# Reviewing a nanobody against a Bacillales thioredoxin-like protein

Target, the thioredoxin-like protein: MKPIRYMLLGFLAIIIFSGCSKSSKEFIEELKPQHSNYKLHLFYTDGSTPYNEMNEVQVFINSSPVFKDNITEMNGHDYSERLNKKLKKLGITTYPMYVLMNKDGVVYKSPYLSEMKSLIKQELKLN

Starting nanobody: QVQLQESGGGLVQPGGSLRLSCAASGTILSENITGWYRQAPGKERELVASILPLNFKHYAESVEGRFTISRDNVKNTLYLQMNSLKPEDTAMYYCRDEDRNSWGQGTQVTVSS

Predicted structure:
């Protein structure tokens, strides 16, 4: 009888801690692609919209039909303390940060666009 | 001559929705960075949302999750779907072609009970 009660208490404790995990899982669901195989996110700090970085991403995506067909959702995100707290829970503490998502979650993350380009080529099996 | 004509503004209750449209001529919106700005009385004009030719989108933090920018390339028209409207969203809304540095005349959005 007592071993069963300890197991039930253990489950309750796990459920309580899983609440923090559930918040992170809900945020990941918000970032997943809705209509594309992949979705690319740019998280940045400060001030002006990063059109130069966004344009460089678009030049890269436009360089191959494979990229254009597979990555049709792309979002830039302004900094906020609320967003930063969510990103920290995902281990994202460096800005800017490029994050590639698929239907299962985070595929790659990198603070360097050049590295993200290489990772996308590897993911989509292009040389 | 670039011409941008906004429409779809109006008076709406908090929690309501509006869809703004910006019909363009003299420019091809799908080739440029385009977006929506707003200006409340006594405040500076601020970027609300923008969209790039391959649909790379950006939103101000205050509207992310509530507003959606989109473009119809056949109609050469930019849209802003505005959901869960708040009194703080009350402003004159302007369409802009960033690359052409061109503005519309604006459409008024008023969120009030």
């Amino acid at each position: 009888m007592k071993p069963i009660r300890y197991m039930l208490l253990g489950f309750l404790a796990i459920i309580i801690f899983s609440g923090c995990s559930k918040s992170s899982k809900e945020f990941i669901e918000e970032l997943k692609p809705q209509h594309s195989n992949y979705k690319l996110h740019l998280f940045y700090t400060d001030g002006s919209t990063p059109y130069n970085e966004m344009n460089e991403v678009q030049v890269f995506i436009n360089s191959s039909p494979v990229f254009k067909d597979n990555i049709t959702e792309m979002n830039g995100h302004d900094y906020s303390e609320r967003l930063n707290k969510k990103l920290k829970k995902l281990g994202i503490t460096t800005y800017p940060m490029y994050v590639l998502m698929n239907k299962d979650g985070v595929v790659y993350k990198s603070p360097y666009l050049s590295e993200m380009k290489s990772l996308i080529k590897q993911e989509l099996k292009l040389n | 001559q670039v011409q941008l004509q906004e429409s779809g503004g109006g008076l709406v209750q908090p929690g309501g929705s509006l869809r703004l449209s910006c019909a363009a001529s003299g420019t091809i919106l799908s080739e440029n960075i385009t977006g929506w700005y707003r200006q409340a009385p006594g405040k500076e004009r601020e970027l609300v949302a923008s969209i790039l030719p391959l649909n790379f989108k950006h939103y101000a933090e205050s509207v992310e999750g509530r507003f959606t920018i989109s473009r119809d390339n056949v109609k050469n028209t930019l849209y802003l779907q505005m959901n869960s409207l708040k009194p703080e969203d009350t402003a004159m809304y302007y369409c802009r072609d960033e690359d052409r540095n061109s503005w519309g005349q604006g459409t008024q959005v008023t969120v009030s009970s």

The target site comprised a helical face (Y51, M54, N55, V57, Q58, I61, N62), strands (L42, Y44, M74 to D78), a loop from G47 to P50, and nearby S80 and R82. The nanobody initially engaged it mainly through CDR2. Numbering is sequential along each chain, without an antibody scheme.

Nothing was measured in a lab: all structures and outcomes were computed. Each step applied swaps to the parent, the best design so far, which stayed in place unless beaten.

## 1. I33V, L54A, E98Q

Following I33V, L54A and E98Q, the target was predicted to be bound far worse than by the parent. No reliable pose emerged. Binder L54 in CDR2 had covered target Q58, I61 and N62, a span alanine probably cannot match, though that swap was not isolated.

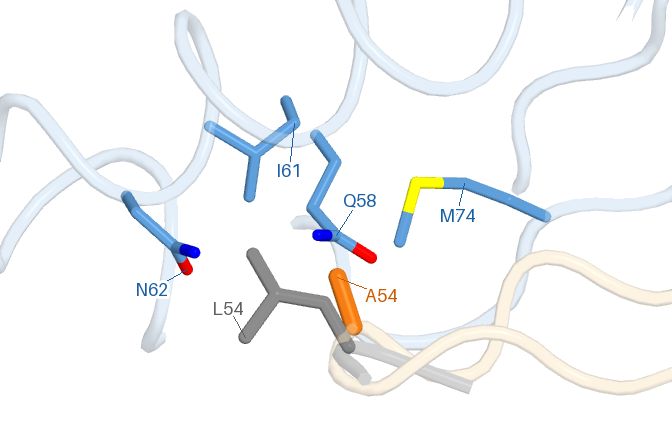
L54A near target Q58, I61, N62 and M74, with the old side chain gray, the new orange and target residues blue. In every panel, a dashed line is a polar contact in that particular model; only those that persist from model to model count as bonds in the text.

## 2. I33V, L52F, E98F

With I33V, L52F and E98F, the binder was expected to bind far less tightly. Shortening residue 33 in CDR1 nearly removed its contact with target Y51. Binder F52 traded target Q58 for N55, and although F98 in CDR3 reached target Y51, binder S50 lost both its packing and its hydrogen bond there.

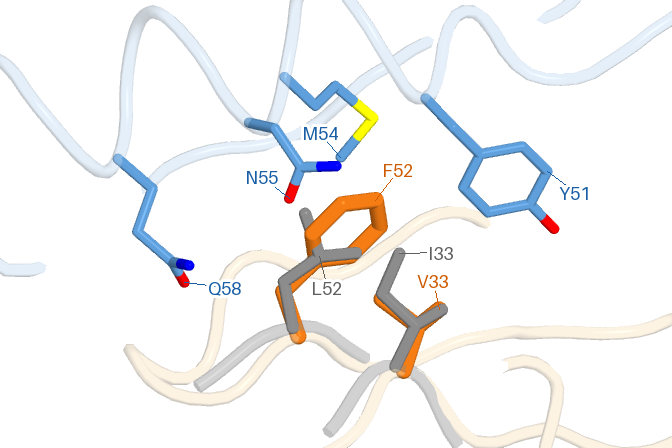
L52F and I33V near target Y51, M54, N55 and Q58.

## 3. L54T, F56Q, H58Y

Together, L54T, F56Q and H58Y sharply decreased predicted affinity. The model found no dependable pose. Binder F56 had rested against target M54, V57, Q58, M74 and N75, a largely nonpolar patch that may suit glutamine poorly.

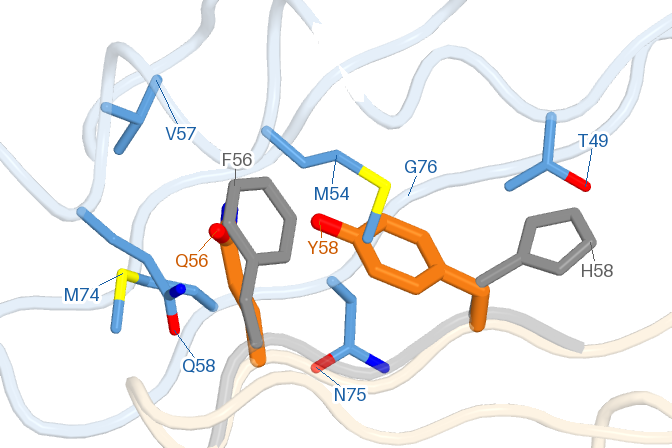
F56Q and H58Y, laid onto the parent's pose, near target T49, M54, V57 and M74.

## 4. L52T, L54V, K57Y

For L52T, L54V and K57Y, the predicted outcome was a large loss of affinity. Binder V54 retained leucine's partners, and Y57 kept the backbone hydrogen bonds to target M74 and G76. However, binder T52 and S50 both lost target Y51, which may have outweighed new contacts elsewhere.

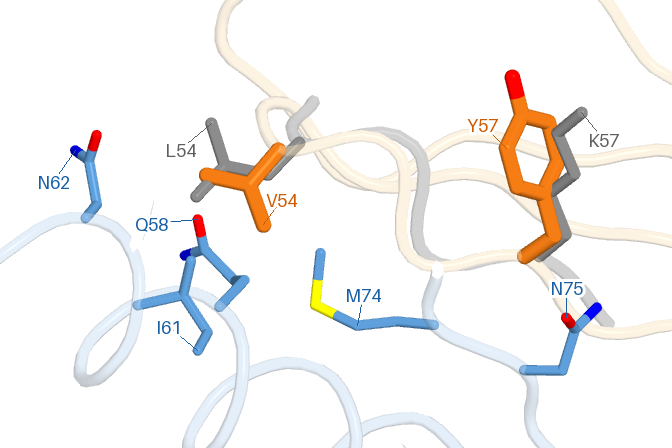
L54V and K57Y near target Q58, I61, N62, M74 and N75.

## 5. S50A, F56L, Y59R

Once S50A, F56L and Y59R were introduced, the design became a much weaker binder in the model. Binder A50 lacked the hydroxyl that had bonded to target Y51. Binder L56 kept most of phenylalanine's partners but lost target N75, while binder L54 slipped off target I61. Position 59 remained peripheral.

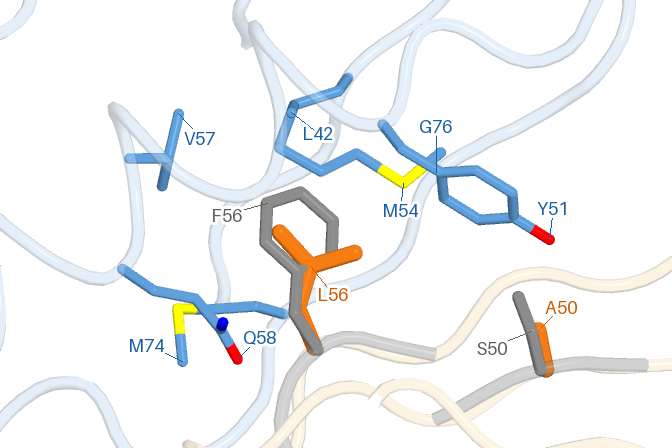
F56L and S50A near target Y51, M54, V57, Q58 and M74.

## 6. L54I, N55Y, F56Q

Following L54I, N55Y and F56Q, predicted binding was far worse than the parent's. The pose was uncertain. Binder N55 had only grazed the target, so disturbing its two well-packed hydrophobic neighbours seemed the likelier cause.

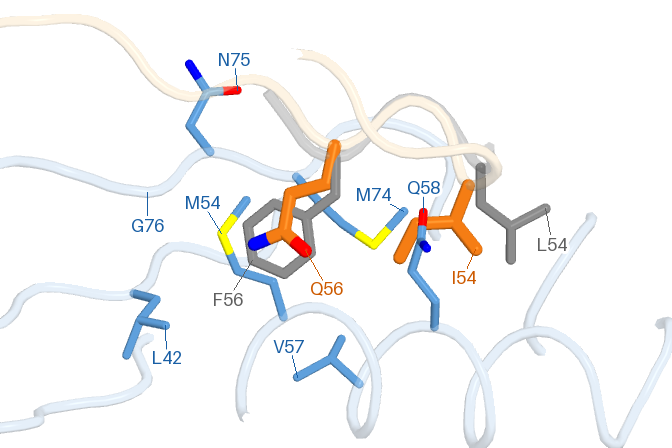
L54I and F56Q, laid onto the parent's pose, near target M54, V57, Q58 and M74.

## 7. L54P, K57F, E98Q

With L54P, K57F and E98Q, the binder was predicted to bind much less tightly. It had no convincing pose. Proline restricts the backbone and removes its amide hydrogen, which could have disturbed binder position 54, where the backbone had bonded to target Q58.

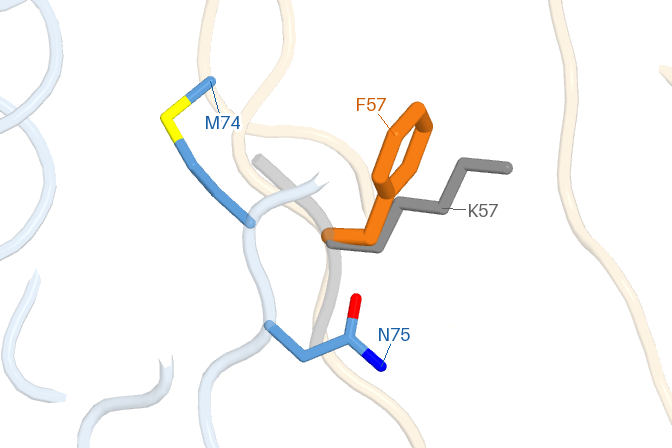
K57F near target M74 and N75.

## 8. H58Y

The H58Y swap increased predicted affinity, and the variant became the parent. Binder H58 in CDR2 had hydrogen-bonded to target Y44 and D78. Tyrosine gave up target Y44, kept T49 and the D78 bond, and added packing against P50, M54, G76 and H77. Its larger ring plausibly filled the space between loop, helix and strand better. This also pointed to the other swaps as the trouble in step 3.

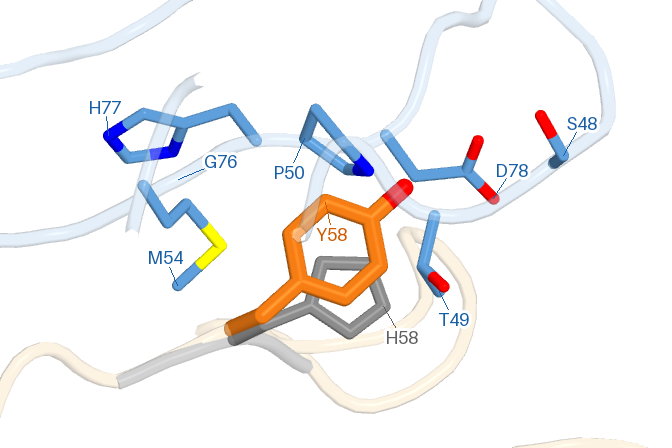
H58Y near target T49, P50, M54, G76, H77 and D78.

## 9. L52Y

For L52Y alone, the prediction was a large loss of affinity. No trustworthy pose remained. Binder L52 had fitted against target Y51, M54 and Q58, and an aromatic ring was probably too bulky there, consistent with step 2.

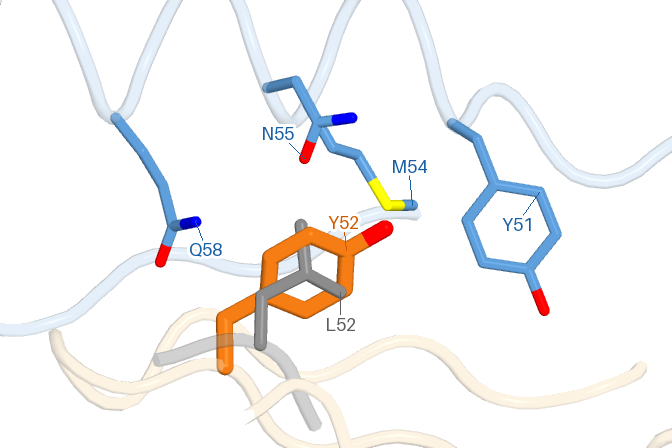
L52Y near target Y51, M54, N55 and Q58.

## 10. I28T, K57L, Y58V

Once I28T, K57L and Y58V were introduced, the design became a tighter binder by prediction, and all three were carried forward. Binder residue 28 made no lasting contact, and L57 preserved the backbone bonds. Binder V58 touched target T49 and M54 but gave up tyrosine's other contacts, including the D78 bond. The contacts did not explain the gain.

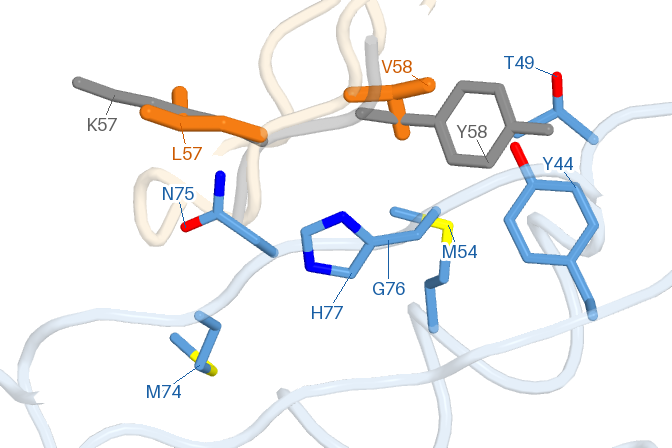
Y58V and K57L near target Y44, T49, M54, M74 and G76.

## 11. L52N, D99T, R100E

Following L52N, D99T and R100E, the target was predicted to be bound better, making this the new parent. Binder N52 left target Y51 and Q58 but hydrogen-bonded to the backbone of target M54, as leucine's side chain could not. Binder I33 gained target M54 and N55, and framework Y37 bonded to target T49, while the bonds from binder S50 and L54 disappeared. The CDR3 swaps made little or no contact, but their share of the gain was not separated.

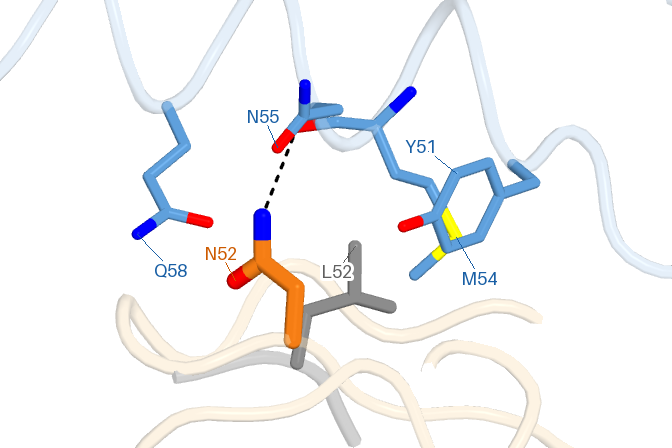
L52N near target Y51, M54, N55 and Q58.

## 12. L54I, L57T, V58D

With L54I, L57T and V58D, the binder was expected to bind far less tightly. The model could not place it reliably. In the parent, binder V58 sat against target Y44, P50, M54 and G76, where burying a charge would probably be costly.

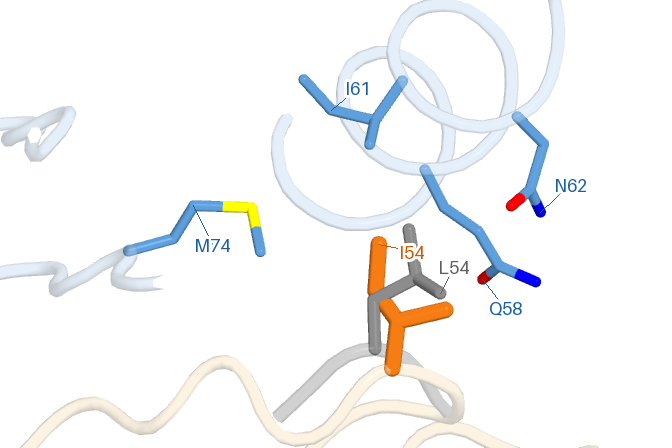
L54I, laid onto the parent's pose, near target Q58, I61, N62 and M74.

## 13. E31L, L57T, T99V

The combination of E31L, L57T and T99V greatly decreased predicted affinity. No credible pose was found. Binder E31 and T99 had made little or no contact, and L57 had bonded through its backbone, so the contacts offered no clear explanation.

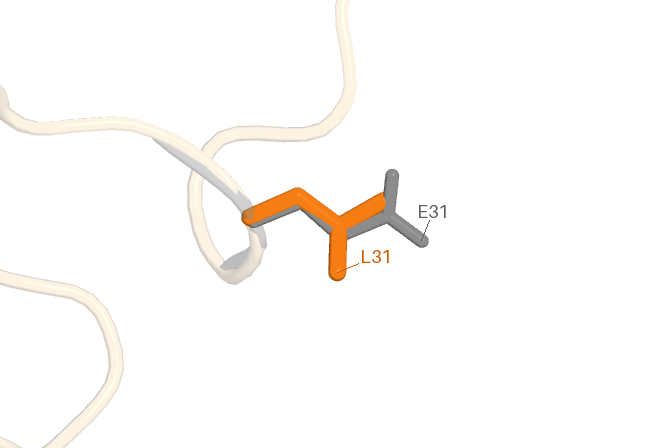
E31L, laid onto the parent's pose, with no target residue close enough to draw.

## 14. I33M, S50N, T99I

For I33M, S50N and T99I, the predicted outcome was a steep loss of affinity. Binder M33 lost target N55. Binder N50 gained a hydrogen bond to target T49, and E98 one to target Y51, but the bonds from binder Y37 and N52 vanished, along with binder L47's packing against target S48. The new bonds apparently did not compensate.

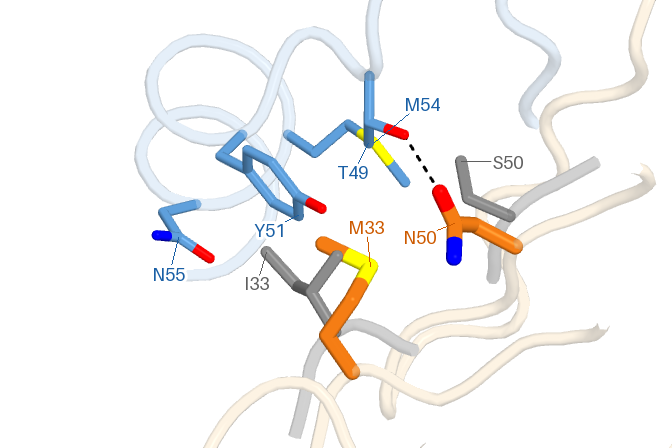
I33M and S50N near target T49, Y51, M54 and N55.

## 15. F56W

Once F56W was introduced, the design became a far weaker binder in the model. Tryptophan kept phenylalanine's contacts with target L42, M54, V57, M74 and N75, and added E53 and G76. The wider contact did not help, perhaps because the larger ring strained a pocket that phenylalanine already filled.

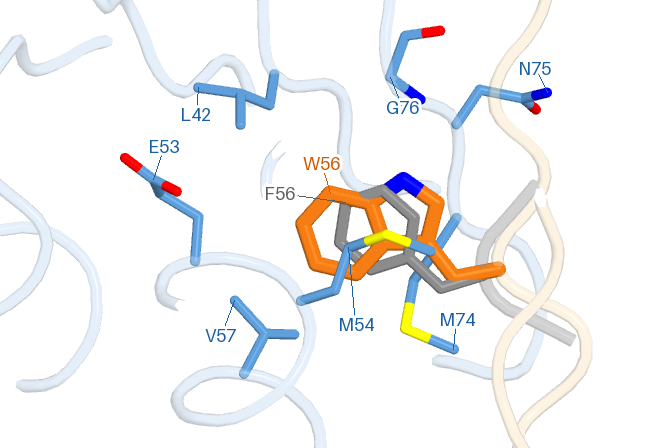
F56W near target L42, E53, M54, V57, M74, N75 and G76.

## 16. F56Y, L57Y, T99F

Following F56Y, L57Y and T99F, the target was predicted to be bound far worse. The pose was unresolved. Tyrosine at binder position 56 may have pushed a hydroxyl into the nonpolar pocket, although the other swaps could also have contributed.

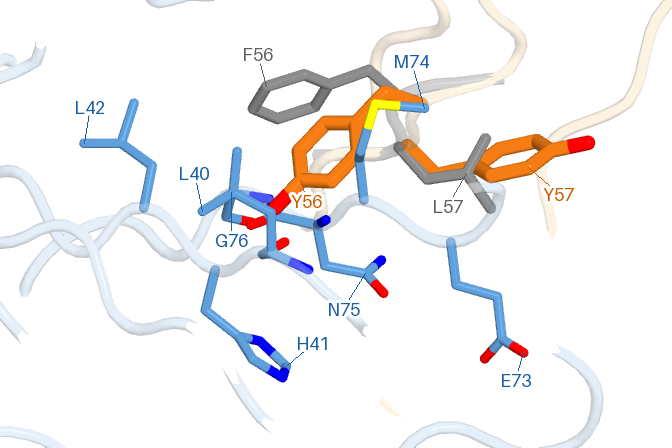
F56Y and L57Y, laid onto the parent's pose, near target L42, E73, M74 and N75.

## 17. I33Y, S50L, N55L

With I33Y, S50L and N55L, the binder was predicted to bind less tightly. Binder Y33 added hydrogen bonds to target N55, binder L50 moved from target T49 to Y51 and M54, and binder L55 stayed marginal. As in step 14, the framework contacts with target S48 and T49 were lost, as was binder N52's bond to the target backbone. Larger residues at 33 and 50 may have shifted the binder.

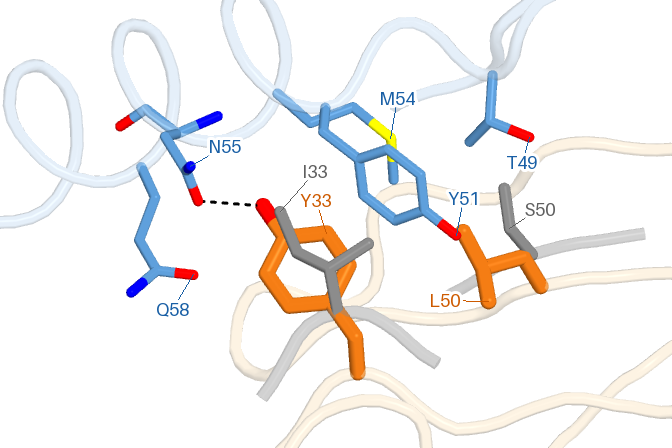
I33Y and S50L near target T49, Y51, M54, N55 and Q58.

## 18. L57K

The L57K swap did not appreciably alter predicted affinity, so the parent kept leucine. Both residues made the same backbone hydrogen bonds to target M74, N75 and G76. That suggested the main chain did the work here, and that K57L had contributed little in step 10.

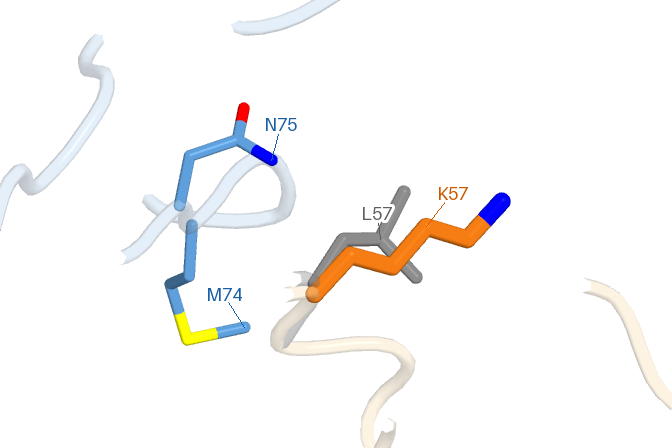
L57K near target M74 and N75.

## 19. F56D, L57F, T99I

For F56D, L57F and T99I, the prediction was a large loss of affinity. No reliable pose survived. Replacing binder F56 with a short, charged side chain probably left the pocket at target L42, M54, V57 and M74 unfilled, though the swap was not tested alone.

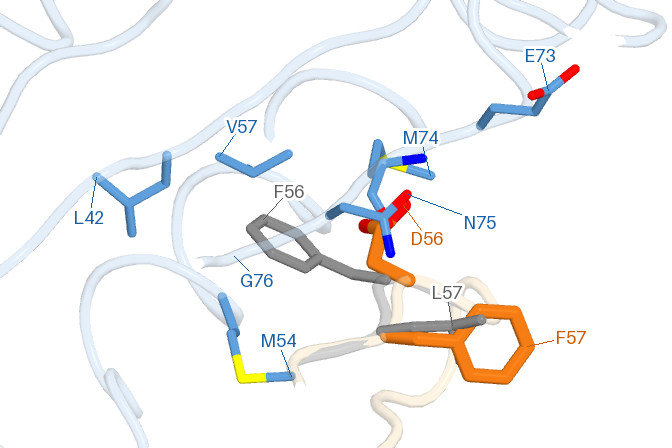
F56D and L57F, laid onto the parent's pose, near target L42, M54, V57 and M74.

## The best design and what the target wants

The best design came from step 11: QVQLQESGGGLVQPGGSLRLSCAASGTTLSENITGWYRQAPGKERELVASINPLNFLVYAESVEGRFTISRDNVKNTLYLQMNSLKPEDTAMYYCRDETENSWGQGTQVTVSS

It carried I28T, L52N, K57L, H58V, D99T and R100E. Its interface was modelled with confidence, and it was predicted to bind far better than the start.

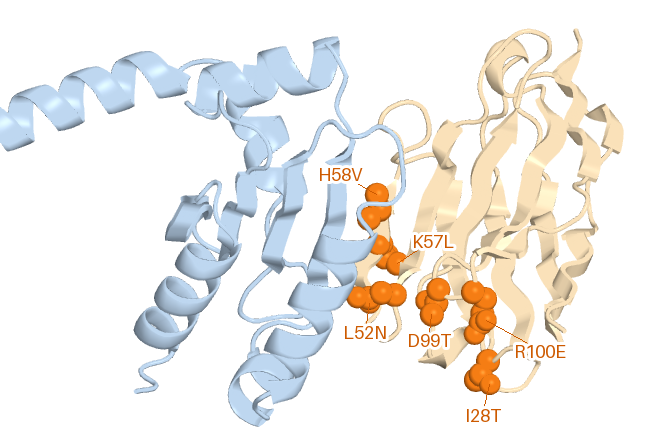
The final complex, with the target pale blue, the binder pale orange and side chains changed from the start as orange spheres.

The predictions favored a closely fitted CDR2. Binder position 56 preferred phenylalanine against target L42, M54, V57 and M74, and even tryptophan alone was heavily penalized. Binder L54 covered target Q58, I61 and N62; every replacement lost, though always alongside other swaps. Binder position 57 paired its backbone with the target strand and accepted leucine or lysine, while threonine and aromatics appeared only in losing combinations. At binder position 58, tyrosine beat histidine, and compact valine served in the best design. At position 52, asparagine offered a bond to the target backbone.

Around this core, the predictions favored keeping binder I33 on the target helix, a small S50, and binder Y37, L47 and E98 against the target's S48 to Y51 stretch. Framework E61 supplied a salt bridge to target R82, and E64 a hydrogen bond to target H77. They argued against aromatics at binder position 52 and, less directly, against polar residues at 56, aspartate at 58 and extra bulk at 33 and 50. Added contacts alone were a poor guide to predicted affinity.